# A nanobody against a PEGA domain-containing protein

The starting design was a 114-residue nanobody, numbered here sequentially along its chain. Its target was a PEGA domain-containing protein from Brachyspira pilosicoli.

Target sequence: MNFYNTLCNNNETQKVVDYVKARGTIYKLTINTTPENAEVVLNGIKQKQGYYKDKDVINYSVSAEGYTTKTGSVTMGAAEKTETITLEAVNKVK

Starting nanobody: QVQLVESGGGLVQAEGSLRLSCLVSGDIYFNYFLGWYRQAPGKQREFVARIDSDGDKDYADSVRGRFTISKDNSKKTLYLQMGSLQPEDTAVYYCRLYANESYWGQGTQVTVSS

Backbone model:
């Protein structure tokens, strides 16, 4: 009898599998900004930190009053990741 | 199936307090990544607070020091104690549970009058 097939075919067993996999499968992404008070949006949710699976692609938008909004993406690996985003001021170019 | 049901919202005066609850039911262990998010009309949904399986807590800067997240594993209930409420805290508040899938509640309205 296949141990994993038994686990997958039982509703109670599936809950145990889901719990174990969720604990070990997500990793923290942190976005540090300059200016420090900039707003960060990750995949449509306003937050400076989020939790994602290996290989997830996270679209970011970083904005602050008086600065040009910067957008981009981050691809997660199987580890915590920190990205630093520096905004450029609007109206300082003459 | 997993269901998340928020309660405890309502109308409150500025500087007031509310406690939100989120009851988790269904065929899942009450688990280690739970959080509160909120969305005001016309704005993007935003992170408010998160508690992990080790009991470590994280807060958005806008609520740090005013809100406290907690949970009661025996009741499968997540809480958000909201203090020093301001009109800017007016929103629909959602609970979220992370498992292999991400589950959201339907939300509870919080309205803070000046």
């Amino acid at each position: 009898m296949n141990f994993y097939n038994t686990l997958c075919n039982n509703n109670e067993t599936q809950k145990v599998v889901d719990y174990v996999k969720a604990r070990g499968t997500i990793y923290k992404l942190t976005i540090n900004t300059t200016p420090e008070n900039a707003e960060v949006v990750l995949n449509g949710i306003k937050q400076k930190q989020g939790y994602y699976k290996d290989k997830d692609v996270i679209n970011y938008s970083v904005s602050a009053e008086g600065y040009t909004t910067k957008t981009g993406s981050v691809t997660m690996g199987a580890a915590e990741k920190t990205e630093t985003i520096t905004l450029e001021a609007v109206n300082k170019v003459k | 199936q997993v269901q998340l049901v928020e309660s405890g919202g309502g109308l409150v005066q500025a500087e007031g307090s509310l406690r939100l609850s989120c009851l988790v039911s269904g065929d899942i262990y009450f688990n280690y990544f739970l959080g509160w998010y909120r969305q005001a009309p016309g704005k993007q949904r935003e992170f408010v607070a998160r508690i992990d399986s080790d009991g470590d807590k994280d807060y958005a800067d806008s609520v740090r020091g005013r809100f406290t997240i907690s949970k009661d594993n025996s009741k499968k209930t997540l809480y958000l104690q909201m203090g020093s409420l301001q009109p800017e805290d007016t929103a629909v508040y959602y609970c979220r549970l992370y498992a292999n899938e991400s589950y959201w509640g339907q939300g509870t309205q919080v309205t803070v009058s000046s």

The nanobody's CDR1 loop lay along a target helix, with Y29, N31 and Y32 gathered around target Y19, while F33 rested on target I26 and Y51. In CDR2, S53 and D54 held target R23, and R50 reached target Q47 and Y51. The framework met the target's I45–Q47 loop through packing, backbone hydrogen bonds and a salt bridge.

All structures and binding effects described here were computed, and none was measured. Each candidate was built from, and compared with, the best design so far, called the reference.

## CDR1, CDR2 and the target helix

The first candidate combined S53->D and D58->W, and was predicted to bind more loosely than the reference. S53 had hydrogen-bonded to target R23, while D58 only grazed target Q49. An aspartate might seem a natural partner for arginine, but binder D54 already filled that role, and a second acid beside it may have been unfavorable. No reliable pose emerged, and the bulky tryptophan could equally have been responsible.

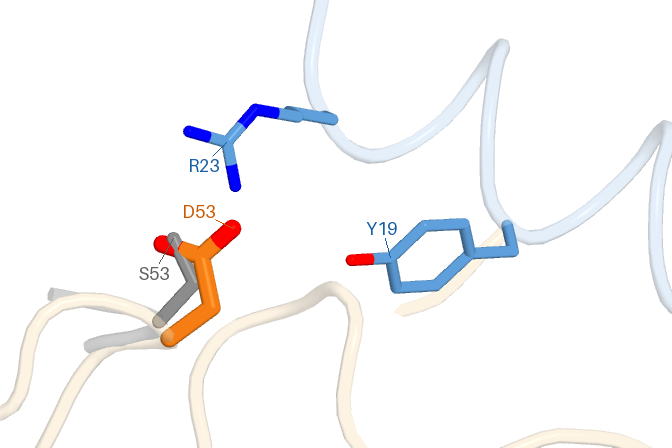
S53->D near target Y19 and R23, overlaid on the earlier pose, with the old side chain gray, the new one orange and target residues blue. Here and below, any dashes link polar atoms that lie close in one sampled model; only those that persist from model to model count as bonds in the text.

With I28->L and N31->P, the reference was expected to remain the better binder. I28 had no lasting contact, but N31 lay against target Y19. Proline restricts the backbone and removes its amide hydrogen, so it may have distorted CDR1, though the candidate could not be placed reliably enough to tell.

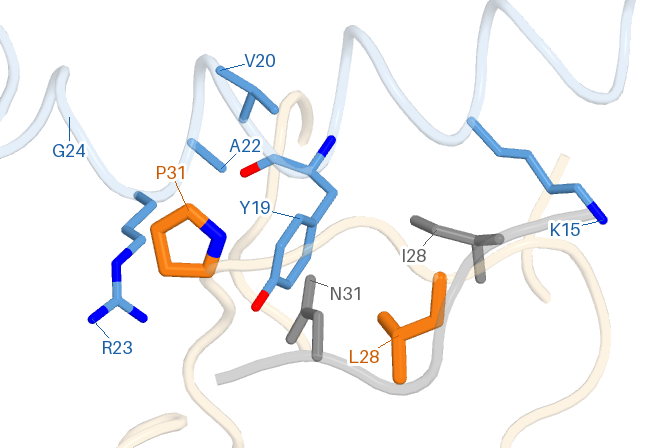
N31->P and I28->L on the earlier pose, with target K15, Y19, V20, A22, R23 and G24.

The Y29->G and F30->Y pair was roughly neutral for predicted affinity. Glycine gave up Y29's packing on target K15, V16 and Y19, while the new Y30 just brushed Y19. The pose moved, and binder Y32, R50 and S53 lost contacts with target A22, Q47 and R23, respectively. The contacts do not explain why these losses cost so little, and the reference was kept.

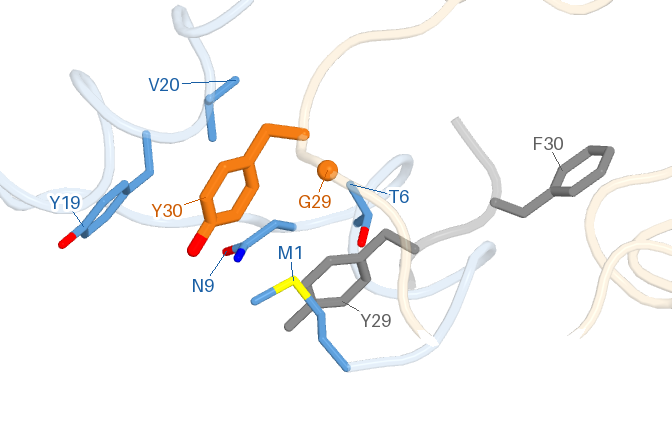
Y29->G and F30->Y near target M1, T6, N9, Y19 and V20, with the old binder overlaid on the new pose.

## CDR3 and its neighboring loops

Weaker binding was computed for I28->W with N100->S. Binder I28 had no regular partner on the target, and N100 in CDR3 only skimmed target K21, A22 and K53. A large indole might have crowded CDR1, or serine might have been too short for the polar surface facing CDR3. Without a dependable pose, the two explanations could not be separated.

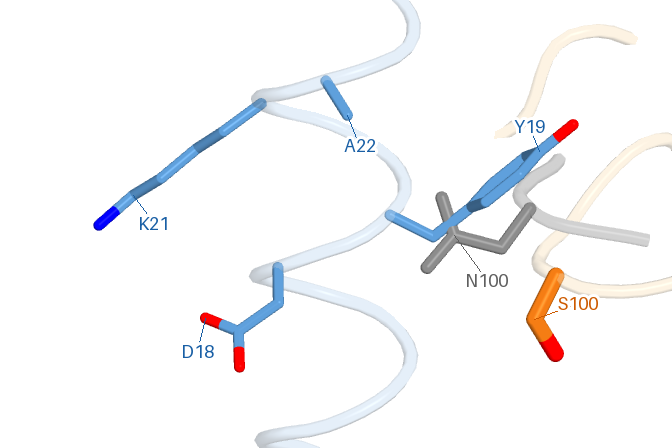
N100->S beside target D18, Y19, K21 and A22.

R50->G with A99->S greatly weakened predicted binding and left the pose uncertain. R50 had hydrogen-bonded to target Q47 and packed on target Y51, whereas A99 made only glancing contact with target A22. Arginine offers both a polar tip and a long surface that can lie against an aromatic ring. Glycine offers neither, making it the likelier cause.

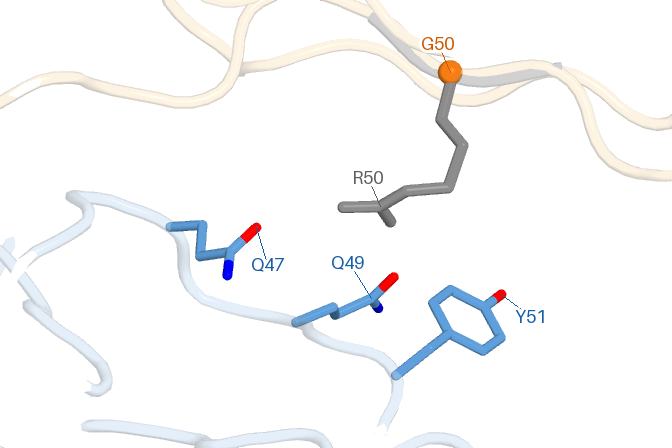
R50->G on the earlier pose, facing target Q47, Q49 and Y51.

For the E101->G candidate, modelled binding stayed about the same. Neither residue engaged the target steadily, suggesting that this CDR3 charge contributed little. Framework Y37 gained a hydrogen bond to target Q47, but with no clear overall benefit the change was not kept.

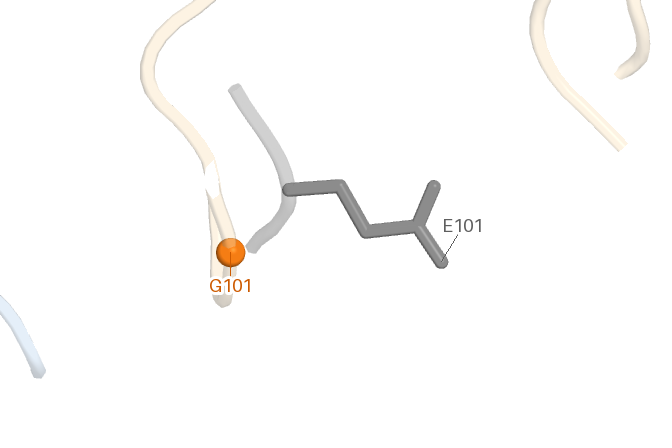
E101->G, with no target residue close enough to be drawn.

D27->E in CDR1 gave predicted binding equivalent to the reference's and was also set aside. The longer side chain preserved the negative charge, and neither version had a stable target contact. The pose nevertheless shifted, parting binder Y32 from target A22, and S53 and D54 from target R23. Those contacts may therefore have been dispensable.

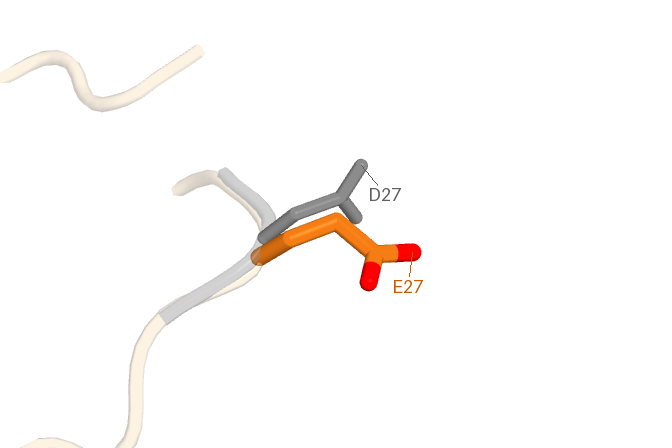
D27->E, with the old binder overlaid on the new pose and no target residue near enough to show.

## The surface around target Y51

A candidate carrying F33->Y and N100->G was expected to match the reference, which stayed in place. Y33 packed on target I26 and Y51 just as phenylalanine had, with no new hydrogen bond from its hydroxyl. G100 still lightly touched target A22 and K53. Both positions seemed to have some latitude in this pose.

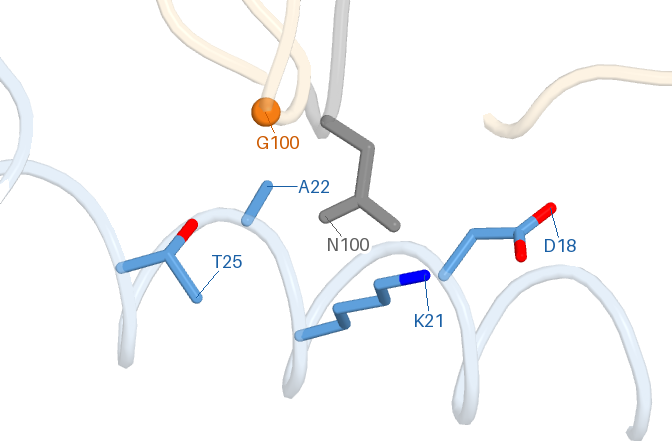
N100->G beside target D18, K21, A22 and T25.

The Y32->M and F33->L changes reduced predicted affinity, and no convincing pose was found. Y32 had packed on target Y19, A22 and R23 and hydrogen-bonded to the backbone of the last two. F33 had covered target I26 and Y51. Both replacements were hydrophobic, but losing two adjacent rings and the tyrosine hydroxyl together may have removed too much support.

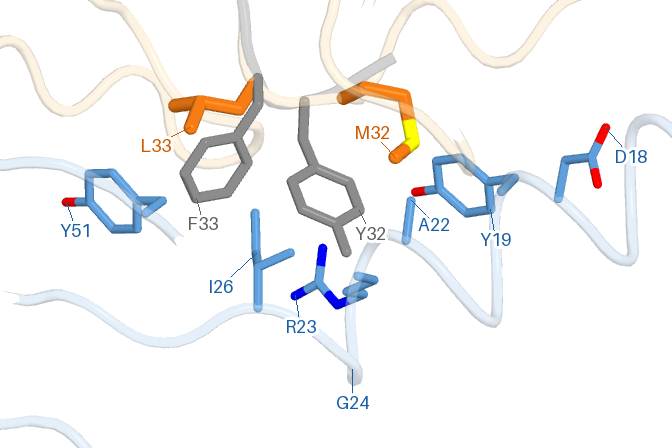
Y32->M and F33->L on the earlier pose, with target D18, Y19, A22, R23, G24, I26 and Y51.

For D27->L with R50->F, the computation indicated weaker binding. D27 had no steady partner, while R50 spanned target Q47 and Y51. Phenylalanine could in principle stack on Y51, but it could not reproduce arginine's hydrogen bond or flexible reach. The pose was unresolved, and removing the acid at position 27 may also have mattered.

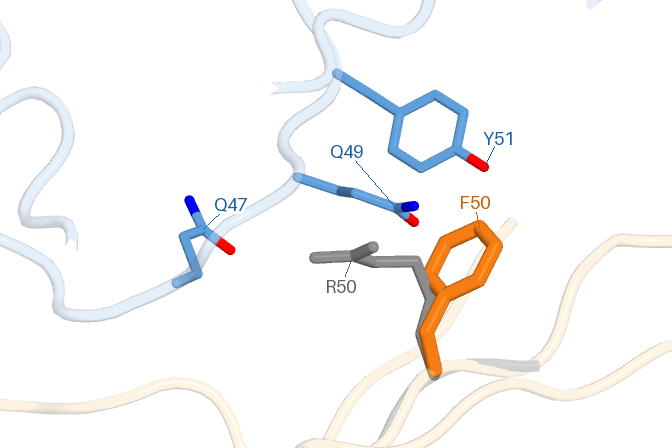
R50->F on the earlier pose, opposite target Q47, Q49 and Y51.

F33->L with G55->L strengthened predicted binding, and this candidate became the reference. L33 kept the packing on target Y51 but not on I26, and L55 in CDR2, like the glycine before it, had no lasting contact. Binder Y29 also lost its packing on target K15, and D54 its salt bridge to target R23. These losses do not account for the gain, which neither change could claim alone. Leucine was evidently acceptable at 33, casting more suspicion on Y32->M in the earlier pair.

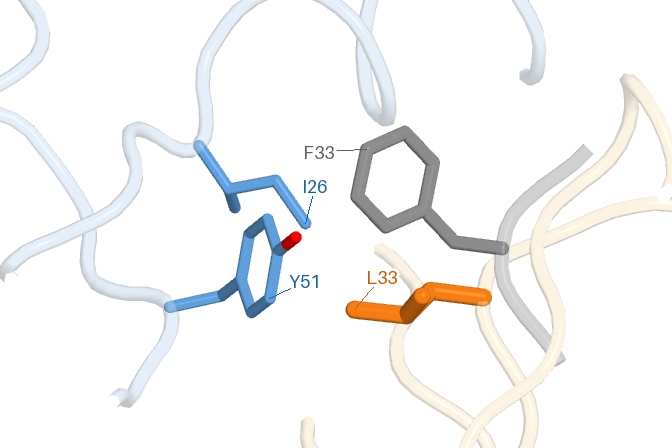
F33->L beside target I26 and Y51.

## CDR1 and CDR3 along the helix

For F30->Y, predicted binding improved, and the change was carried forward. F30 had made no consistent contact, whereas Y30 packed on target F3 and Y19. Elsewhere, binder N100 gained a hydrogen bond to target T25, and Y32 stopped packing on target R23. The benefit may have come from the new aromatic contacts or from the seating of CDR3. The same change had brought no net gain when paired with Y29->G on the starting design.

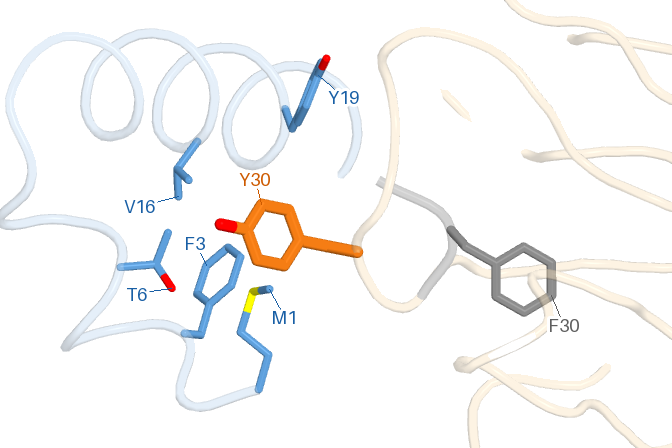
F30->Y with target M1, F3, T6, V16 and Y19, the old binder overlaid on the new pose.

Y30->F together with Y98->R produced much looser predicted binding than the reference, with no trustworthy pose. The first change undid the tyrosine that packed on target F3 and Y19, and the second removed a CDR3 ring from target Y51. Earlier designs had docked with F30, so Y98->R was the stronger suspect. It replaced aromatic packing with a positive charge near target K53.

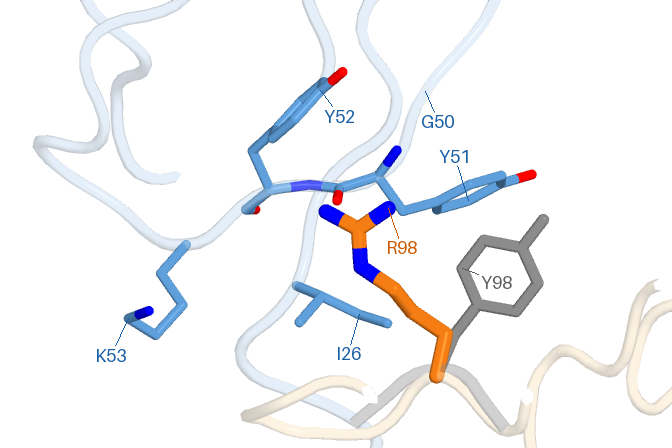
Y98->R on the earlier pose, with target I26, G50, Y51, Y52 and K53.

Against Y32->G with N100->P, the reference was expected to stay ahead. Y32 by then only grazed target Y19 and R23, and G32 just reached target A22. N100, however, had packed on A22 and made hydrogen bonds to its backbone and to target T25. Proline cannot donate such bonds, and it packed on target K53 instead.

The pose shifted, separating binder Y30 from target F3 and Y37 from target Q47. New contacts from binder R50, D52 and Y98 to target Q49, Y19 and I26, respectively, apparently did not compensate.

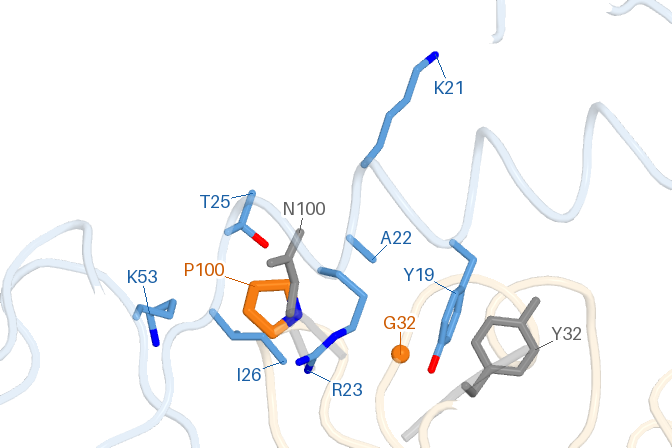
N100->P and Y32->G among target Y19, K21, A22, R23, T25, I26 and K53.

The Y30->P and A99->S changes enhanced predicted affinity, and both entered the reference. P30 gave up the packing on target F3 and Y19, while S99 settled against target A22, which alanine had only brushed. An aromatic ring at 30 was thus not essential. Proline may have steadied a useful CDR1 shape, or serine may have fitted the helix better, but neither was tested alone. Serine's presence here also pointed to R50->G as the problem in its earlier pairing.

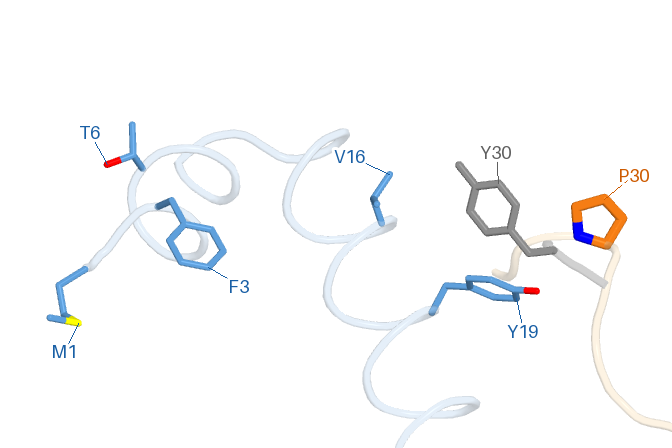
Y30->P near target M1, F3, T6, V16 and Y19.

## Charged side chains in CDR1 and CDR2

Far weaker binding was computed for D27->Q. In this reference, D27 packed against target K15 and formed a salt bridge with it, and the neutral glutamine kept neither contact. The pose moved, breaking the hydrogen bonds from binder Y37 to target Q47 and from N100 to target T25. The acid, without a partner at the start, appeared to have become an anchor. The earlier tolerance of glutamate had involved both a preserved charge and a design without this bridge.

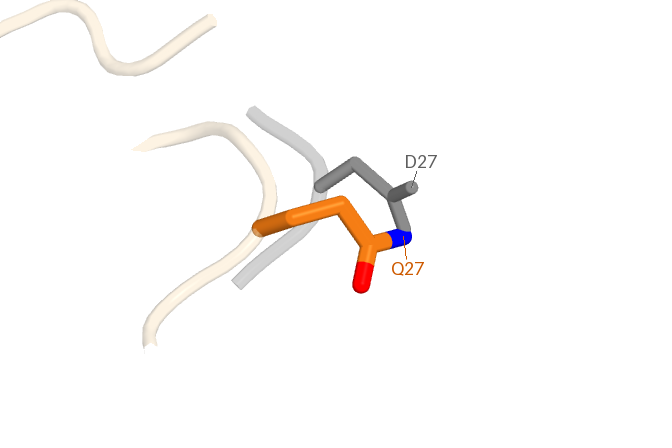
D27->Q, with the old binder overlaid on the new pose and no target residue within drawing range.

R50->G with D58->N sharply weakened modelled binding, and the candidate had no credible pose. R50 had still packed on target Y51, though without its original hydrogen bond, and D58 only skirted target Q49. Every candidate that replaced R50 had fared worse, suggesting that its long side chain mattered, although each also carried a second change.

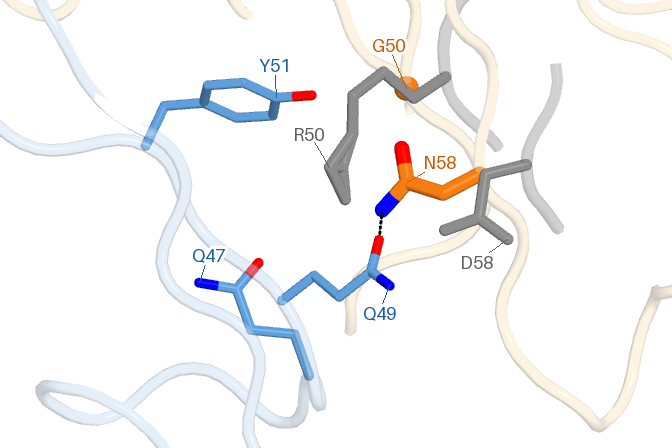
D58->N and R50->G near target Q47, Q49 and Y51.

## The complete interface

The best design carried Y30->P, F33->L, G55->L and A99->S. It had a confidently modelled interface and was predicted to bind far better than the starting nanobody.

Final nanobody: QVQLVESGGGLVQAEGSLRLSCLVSGDIYPNYLLGWYRQAPGKQREFVARIDSDLDKDYADSVRGRFTISKDNSKKTLYLQMGSLQPEDTAVYYCRLYSNESYWGQGTQVTVSS

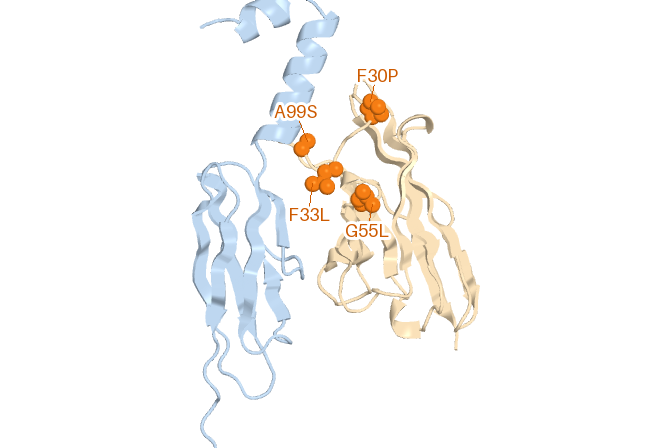
The final complex, with the target pale blue, the binder pale orange and side chains that differ from the start as orange spheres.

Along the target helix, the predictions favor an acid at binder position 27 opposite K15, the clearest single-residue requirement. Tyrosines at binder 29 and 32 covered target Y19, and binder D52 paired with target R23. In CDR3, a small S99 fitted against target A22, and polar N100 hydrogen-bonded to target T25 and the backbone of K21.

Around target Y51, the predictions favor a hydrophobic residue at binder 33, a long arginine at 50 and an aromatic ring at 98. Binder Y37, Q44, R45, E46, F47 and W104 held target V41 and the I45–Q47 loop, though none of these framework residues was varied.

Above all, the predictions argue against neutralizing D27 once it pairs with target K15. On the less direct evidence of paired changes, they also disfavor replacing R50, putting a positive charge at 98, stripping the ring from 32, and placing proline at 31 or 100.